Engineer: The target is a DUF7793 domain-containing protein from Flavobacteriaceae.

Target sequence: MIKRAQNNFAEVWIENDILYFVYAPLENLSLKIAKNLLKLRLSIQNNKGYPILCDLREVIQADKEAMDYLAKEGSVQATAVALLVQYPHTKSTAQFYLSTSIPKVDTEVFEDKLKALEFLSNYPVKN

Starting minibinder: MIYKITNVYTDDDQNFVVDLRDSDGDTISIEYAKGFPAKNYNDAIQDLVDEGLVDEEDARPLFQ

Backbone model:
């Protein structure tokens, strides 16, 4: 049985011990939206930490305070994050995020989903 | 976070869907594959209670 949670901003599910987090089309990721999305993710994790495949390819831009929130408070129950991006917009945003917000968990940027999953395979689910 | 159940239905793909709303008015939809037999309905409601998303007292009258 696959369990999925969604709202207007994203869809999340867990499959093979990886949490998939897929943004809907979004012109700007604000702090309010980032807080809403943390609630969405935590709603299905059953208090366990997961490696996360975060697909932000449909996000146009993000506020700095939203990025700072995701890097700190937003890292709760994450064991690692793979940011799935596409050239040019979301790749630039993800690289800016890594260099300025300094996420608390191992985080890398990928254009190739299979390479992102390979990276995440090194991080087990944490009870 | 505790949610109120605002809707329960089976969608066009035979997924069992529960719509939730929190005290801030934020909504989420939880989707359980495998459609809508009565057993799966009660299992989904129990899952929401076990996950701590819905109070047991609020869920109790929904069990079939």
């Amino acid at each position: 049985m696959i369990k999925r949670a969604q709202n207007n901003f994203a869809e999340v599910w867990i499959e093979n011990d990886i949490l998939y987090f897929v943004y809907a089309p979004l012109e700007n990721l604000s702090l309010k939206i980032a807080k809403n999305l943390l609630k969405l993710r935590l709603s299905i994790q059953n208090n366990k930490g997961y490696p996360i495949l975060c697909d932000l390819r449909e996000v146009i831009q993000a506020d700095k305070e939203a990025m700072d929130y995701l890097a700190k408070e937003g890292s709760v129950q994450a064991t690692a994050v793979a940011l799935l991006v596409q050239y040019p917009h979301t790749k630039s945003t993800a690289q800016f995020y890594l260099s300025t917000s300094i996420p608390k968990v191992d985080t890398e940027v990928f254009e190739d989903k299979l390479k992102a999953l390979e990276f995440l395979s090194n991080y087990p689910v944490k009870n | 976070m505790i949610y109120k159940i605002t809707n329960v239905y089976t969608d066009d793909d035979q997924n069992f869907v529960v719509d939730l709303r929190d005290s801030d008015g934020d909504t989420i939809s939880i989707e359980y594959a495998k459609g809508f037999p009565a057993k799966n309905y009660n299992d989904a409601i129990q899952d929401l209670v076990d996950e701590g998303l819905v109070d047991e007292e609020d869920a109790r009258p929904l069990f079939q």

Analyst: All structures and binding effects here come from computation, not measurement.

Engineer: What does the binder substitution I28K do?

Analyst: It gives a far poorer predicted binder, so the start remains the incumbent. Ile28, on the binder's third strand, rests against target Leu40. The lysine variant has no reliable pose, but replacing a hydrophobic contact with a positive charge near target Lys39 is plausibly costly.

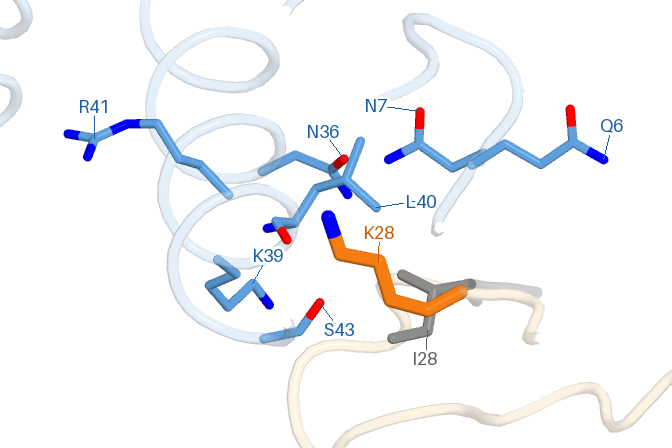
I28K laid onto the earlier pose near target Lys39 and Leu40, with the old side chain gray, the new one orange and target residues blue. Here and below, any dashes link polar atoms that lie close in one sampled model; the text goes by what most predictions agree on, which may be fewer bonds.

Engineer: What about D26Q, on the same strand?

Analyst: That is computed to be unfavorable and is dropped. Binder Asp26 lies against target Lys39 and forms a salt bridge with it. Glutamine cannot supply that charge, though the variant's placement is too uncertain to show what it does instead.

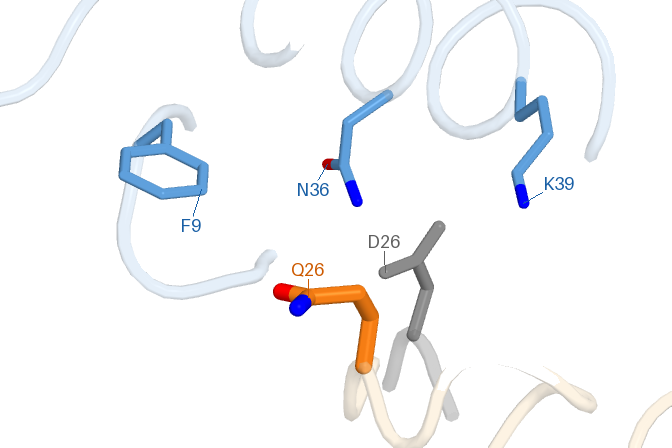
D26Q beside target Phe9, Asn36 and Lys39.

Engineer: And T27L/I30D together?

Analyst: They are expected to reduce affinity sharply, so the incumbent stays. Binder Thr27 only grazes target Asn7, whereas Ile30 sits against target Lys3 and Ala5. No dependable pose emerges. Burying a charged aspartate beside the alanine could be expensive, but this step cannot separate the two substitutions.

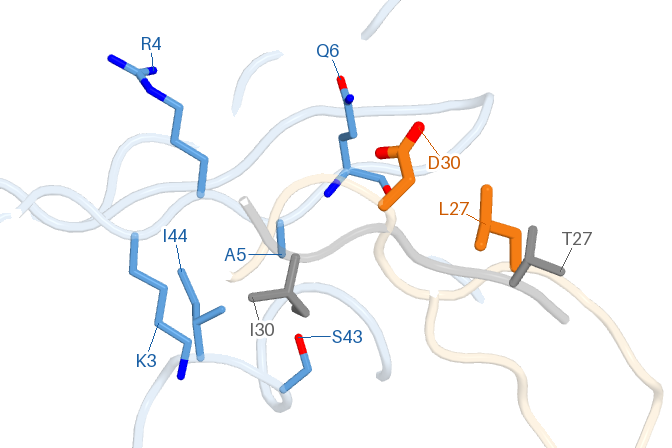
T27L/I30D laid onto the earlier pose, near target Lys3, Ala5 and Ser43.

Engineer: How does E31V fare?

Analyst: It is a better predicted binder and becomes the incumbent. Binder Glu31 makes a backbone hydrogen bond with target Arg4 and leans on that residue. Valine keeps both contacts and also reaches target Gln6. Its branched side chain favors strand geometry, which may steady the pairing between binder and target strands.

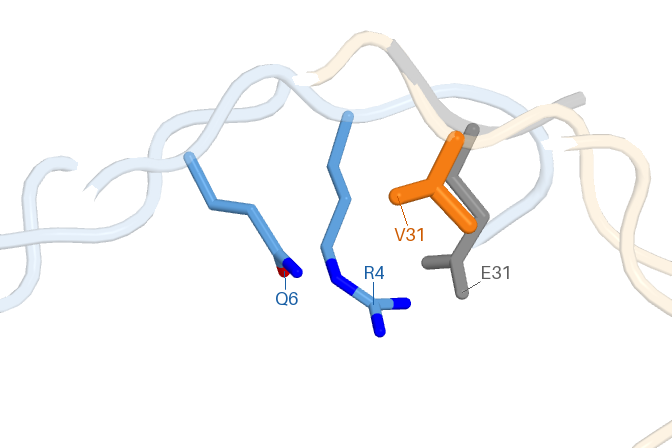
E31V with target Arg4 and Gln6.

Engineer: What happens with S29R on top of that?

Analyst: Predicted binding is about the same, so Ser29 stays. Either residue hydrogen-bonds through its backbone to target Gln6. Arginine also lies along Gln6, but binder Val31 loses its contact there, suggesting an exchange with no net benefit.

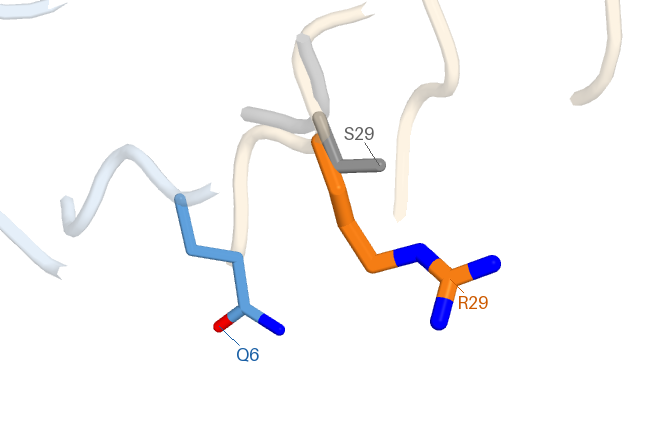
S29R next to target Gln6.

Engineer: And I30F?

Analyst: This is expected to enhance affinity, and it joins E31V in the incumbent. Phenylalanine preserves isoleucine's contacts with target Lys3 and Ala5 and extends to Ser43 on the target's helix. The larger ring probably fills the space between the target's strand and helix more completely.

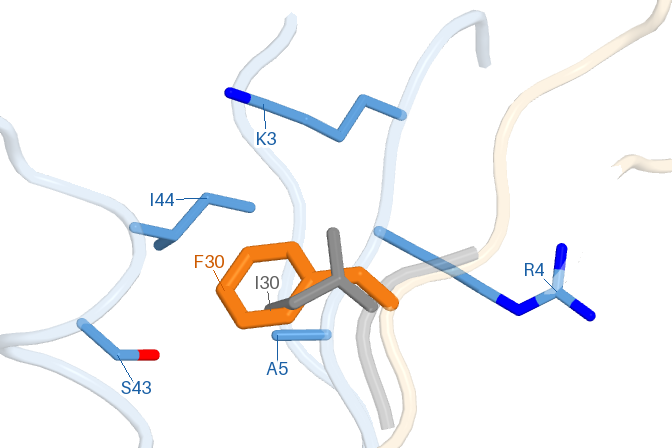
I30F among target Lys3, Ala5, Ser43 and Ile44.

Engineer: What does A33P do, in the loop after the binder's strand?

Analyst: It is computed to be neutral and is not adopted. Binder Ala33 touches target Ile2 and shares a backbone hydrogen bond with it. Proline, which has no amide hydrogen, keeps the packing but loses the bond. Its rigidity may compensate.

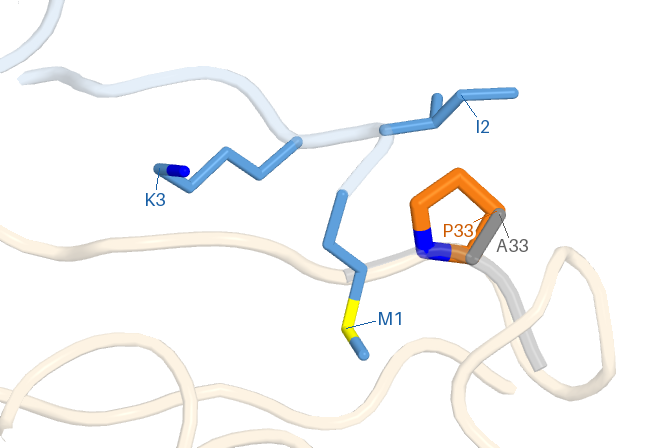
A33P beside target Met1, Ile2 and Lys3.

Engineer: How about D47G, in the binder's first helix?

Analyst: The variant is a poorer predicted binder, so Asp47 stays. Its salt bridge to target Lys3 disappears, and glycine offers no lasting contact. Binder Met1 also leaves target Lys39, and binder Ala33 loses its bond to target Ile2. Both the missing charge and a more flexible helix could contribute.

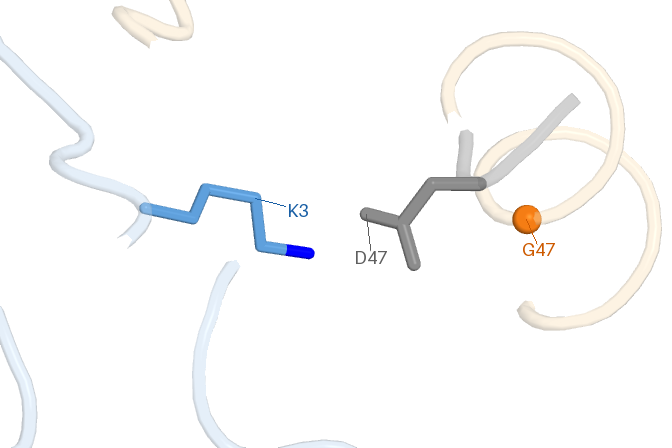
D47G with target Lys3.

Engineer: What comes of F30L/P37V?

Analyst: The pair is computed to be unfavorable and is set aside. Of Phe30's target partners, Lys3, Ala5 and Ser43, leucine retains only Ala5, and binder Asp47 loses its salt bridge to Lys3. Binder loop position 37 has no persistent target contact with either residue. Thinner packing at 30 is a reasonable explanation, but losing the proline may matter too.

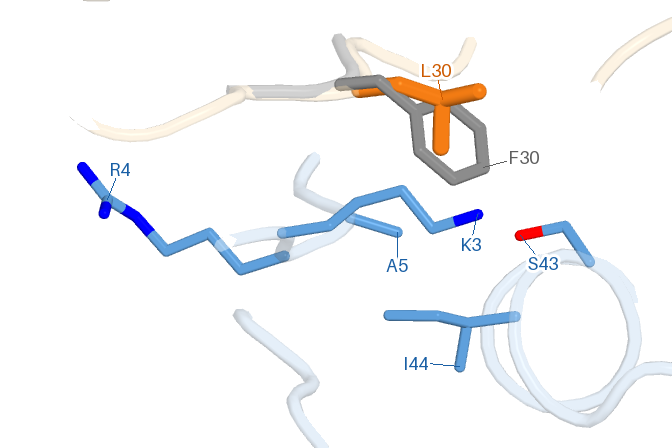
F30L near target Lys3, Ala5 and Ser43.

Engineer: And D26Q, now with Val31 and Phe30 in the binder?

Analyst: It is expected to reduce affinity greatly, and the incumbent holds. Glutamine hydrogen-bonds to target Asn36 in place of aspartate's packing and salt bridge with target Lys39. Binder Met1 loses contact with that lysine as well. The new bond apparently cannot repay what is lost around Lys39.

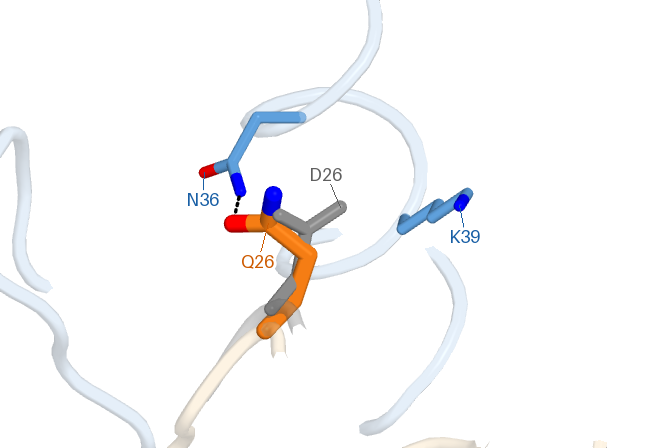
D26Q with target Asn36 and Lys39.

Engineer: What about A33P/F36G?

Analyst: That makes a better predicted binder, and both substitutions enter the incumbent. Binder Pro33 again touches target Ile2 without the backbone bond, while position 36 makes no stable target contact before or after. Since A33P alone is neutral, F36G seems to matter, by itself or with the proline. The contacts don't explain the gain, though glycine might let the loop settle more easily.

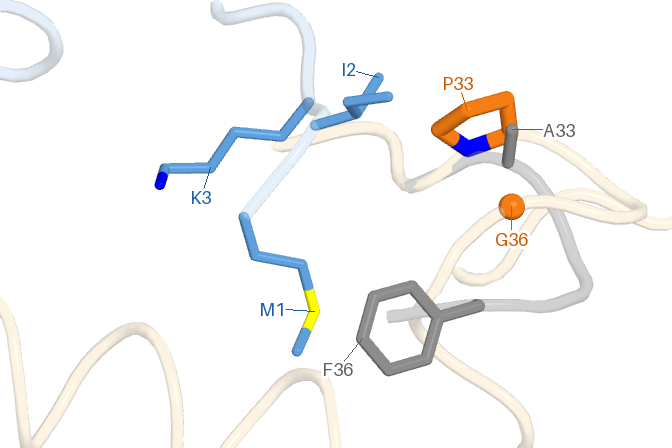
A33P/F36G with target Met1, Ile2 and Lys3.

Engineer: How does I28M compare with that incumbent?

Analyst: Expected affinity hardly moves, so Ile28 stays. Methionine maintains the contact with target Leu40 and adds target Ser43. The extra reach may be offset by the cost of ordering a flexible side chain.

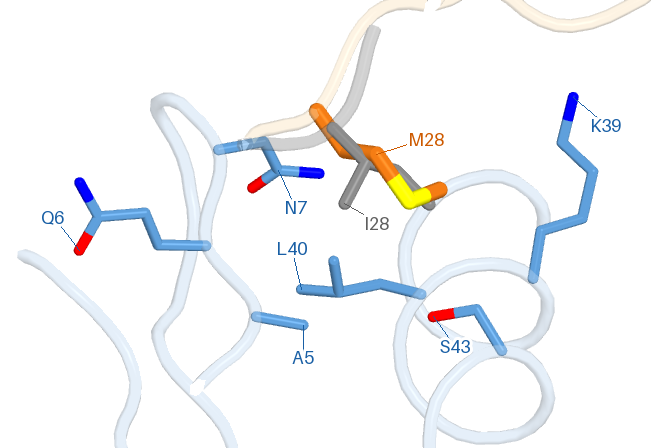
I28M near target Lys39, Leu40 and Ser43.

Engineer: And V31L?

Analyst: It is a comparable predicted binder, and Val31 is retained. Leucine keeps the backbone bond to target Arg4 and the contact with target Gln6, but no longer packs against Arg4. Binder Asp26 also loses its packing against target Lys39. Those losses appear tolerable while the strands remain paired.

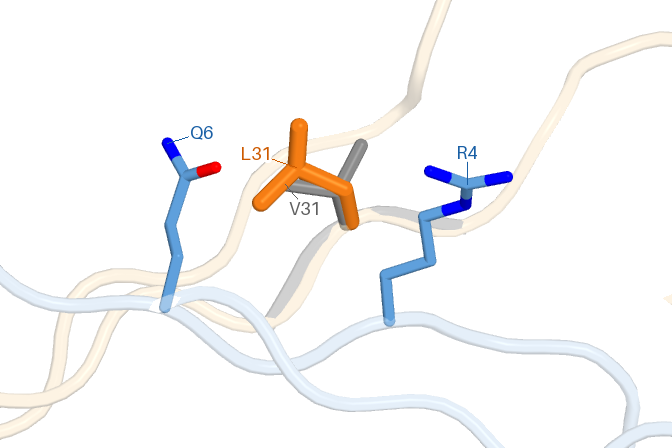
V31L beside target Arg4 and Gln6.

Engineer: What does L53S do?

Analyst: The computed effect is neutral, and it is not carried forward. Leu53, in a binder loop, touches target Ser43, whereas serine has no consistent partner. Meanwhile binder Asp26 trades packing against target Lys39 for a hydrogen bond to target Asn36. The leucine contact seems dispensable.

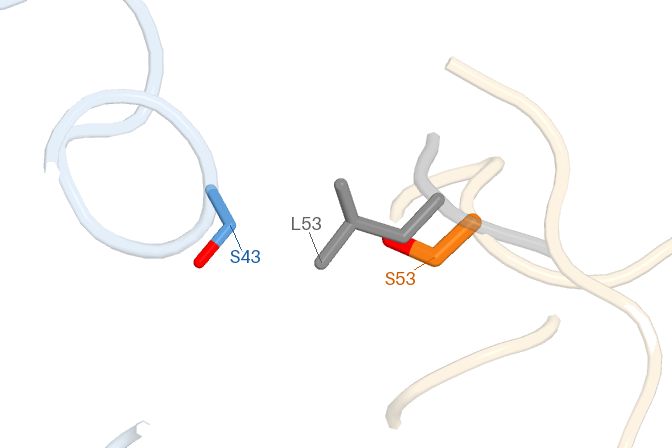
L53S with target Ser43.

Engineer: What about D26V?

Analyst: Predicted binding is essentially unchanged, so Asp26 remains. Valine gives up the salt bridge but still lies against target Lys39 and also meets target Asn36. A charge here is therefore not essential in this design. Nonpolar contact with the lysine's long side chain may stand in for it, something glutamine does not provide in its modelled pose.

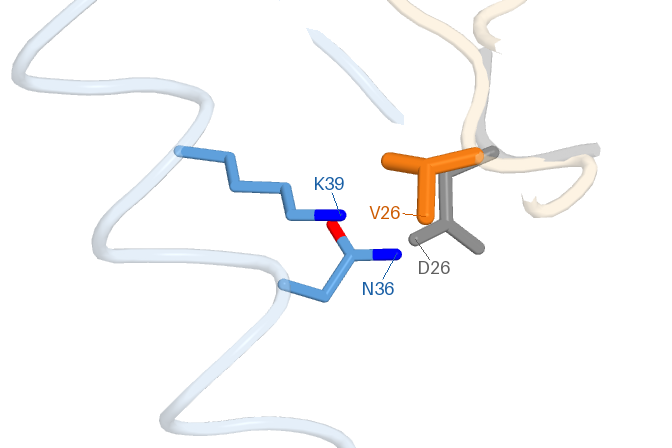
D26V beside target Asn36 and Lys39.

Engineer: How does Y32L turn out?

Analyst: It is computed to be strongly unfavorable and is rejected. Tyr32, at the end of the binder's third strand, rests against target Met1 and Lys3, while leucine merely brushes Lys3. The broad aromatic ring likely covers the target's N-terminal segment in a way the shorter leucine cannot.

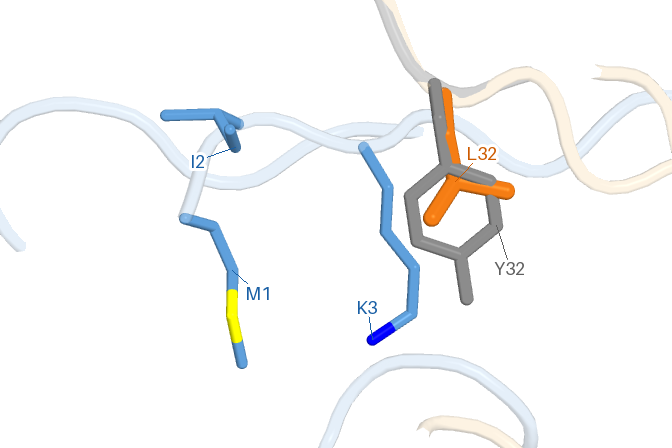
Y32L near target Met1, Ile2 and Lys3.

Engineer: And D26M/I28S?

Analyst: Together they are expected to reduce affinity, so neither is kept. Binder Met26 touches target Asn36 instead of engaging target Lys39. Ser28 only skims target Gln6, Asn7 and Leu40, where isoleucine sits firmly on Leu40. Binder Tyr3 gains a contact with target Ser43, apparently too little to compensate. Either substitution, or both, could loosen the hold on the target's helix.

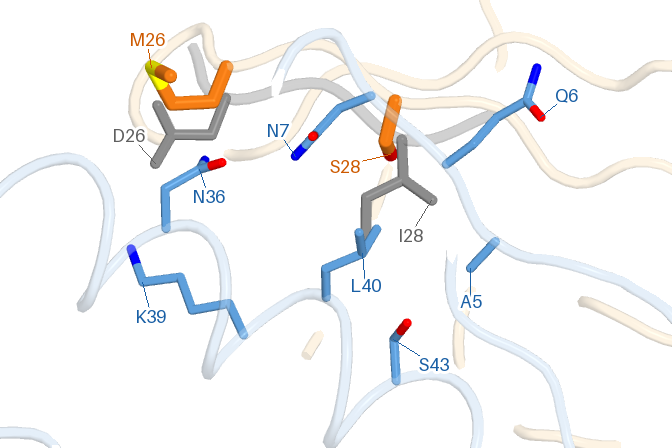
D26M/I28S with target Asn36, Lys39, Leu40 and Ser43.

Engineer: What happens with I28Q/F30Q?

Analyst: The result is a similar predicted binder, leaving the incumbent in place. Binder Gln28 still contacts target Leu40, and Gln30 still contacts target Lys3 and Ala5. Both hydrogen-bond to target Ser43, and Gln30 and binder Tyr32 bond to Lys3. Elsewhere, binder Tyr3 reaches Ser43, binder Asp26 shifts its packing from target Lys39 to Asn36, and binder Tyr32 and Pro37 lose target Met1. Polar residues seem acceptable here when they preserve packing and find hydrogen-bond partners.

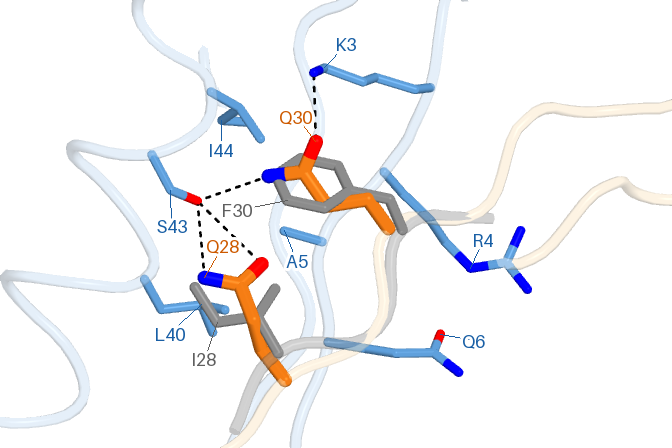
I28Q/F30Q among target Lys3, Ala5, Leu40 and Ser43.

Engineer: How about Y41E?

Analyst: It is computed to be favorable and joins the incumbent. Position 41 is in the binder's first helix, and neither tyrosine nor glutamate makes a sustained target contact, so the contacts don't account for the result. An effect on the helix or on overall charge is possible.

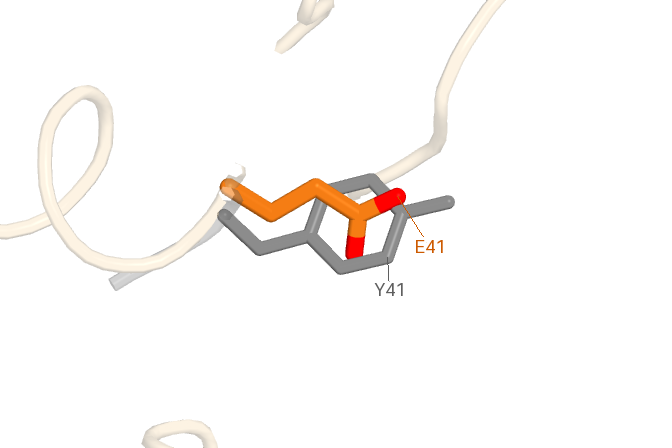
Y41E, with no target residue close enough to be drawn.

Engineer: Which design ranks highest overall?

Analyst: The one carrying I30F/E31V/A33P/F36G/Y41E. It is a far better predicted binder than the start, and its interface is modelled with confidence.

Final sequence: MIYKITNVYTDDDQNFVVDLRDSDGDTISFVYPKGGPAKNENDAIQDLVDEGLVDEEDARPLFQ

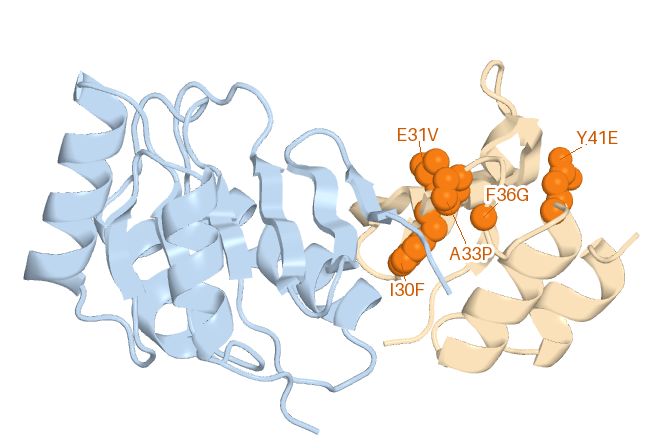
The whole final complex, with the target pale blue, the binder pale orange and side chains that differ from the start as orange spheres.

Engineer: So what does this target want from a binder?

Analyst: The predictions favor a binder strand paired with the target's, through backbone bonds from binder positions 29 and 31 to target Gln6 and Arg4. Valine or leucine is preferred to glutamate at 31. Position 30 does well with phenylalanine spanning target Lys3, Ala5 and Ser43, and 28 with isoleucine or methionine against target Leu40, although glutamines at both perform similarly. Tyrosine at 32 covers target Met1 and Lys3.

They also favor acidic binder residues around two target lysines: Asp47 and Glu51 at Lys3, and Asp22, Asp24 and Asp26 at Lys39, with valine an acceptable alternative at 26. Binder Pro33 with Gly36, and Glu41, help for reasons the contacts leave open.

The predictions argue against lysine at binder position 28, glutamine at 26, leucine at 32 and glycine at 47, and against T27L/I30D, F30L/P37V and D26M/I28S as pairs.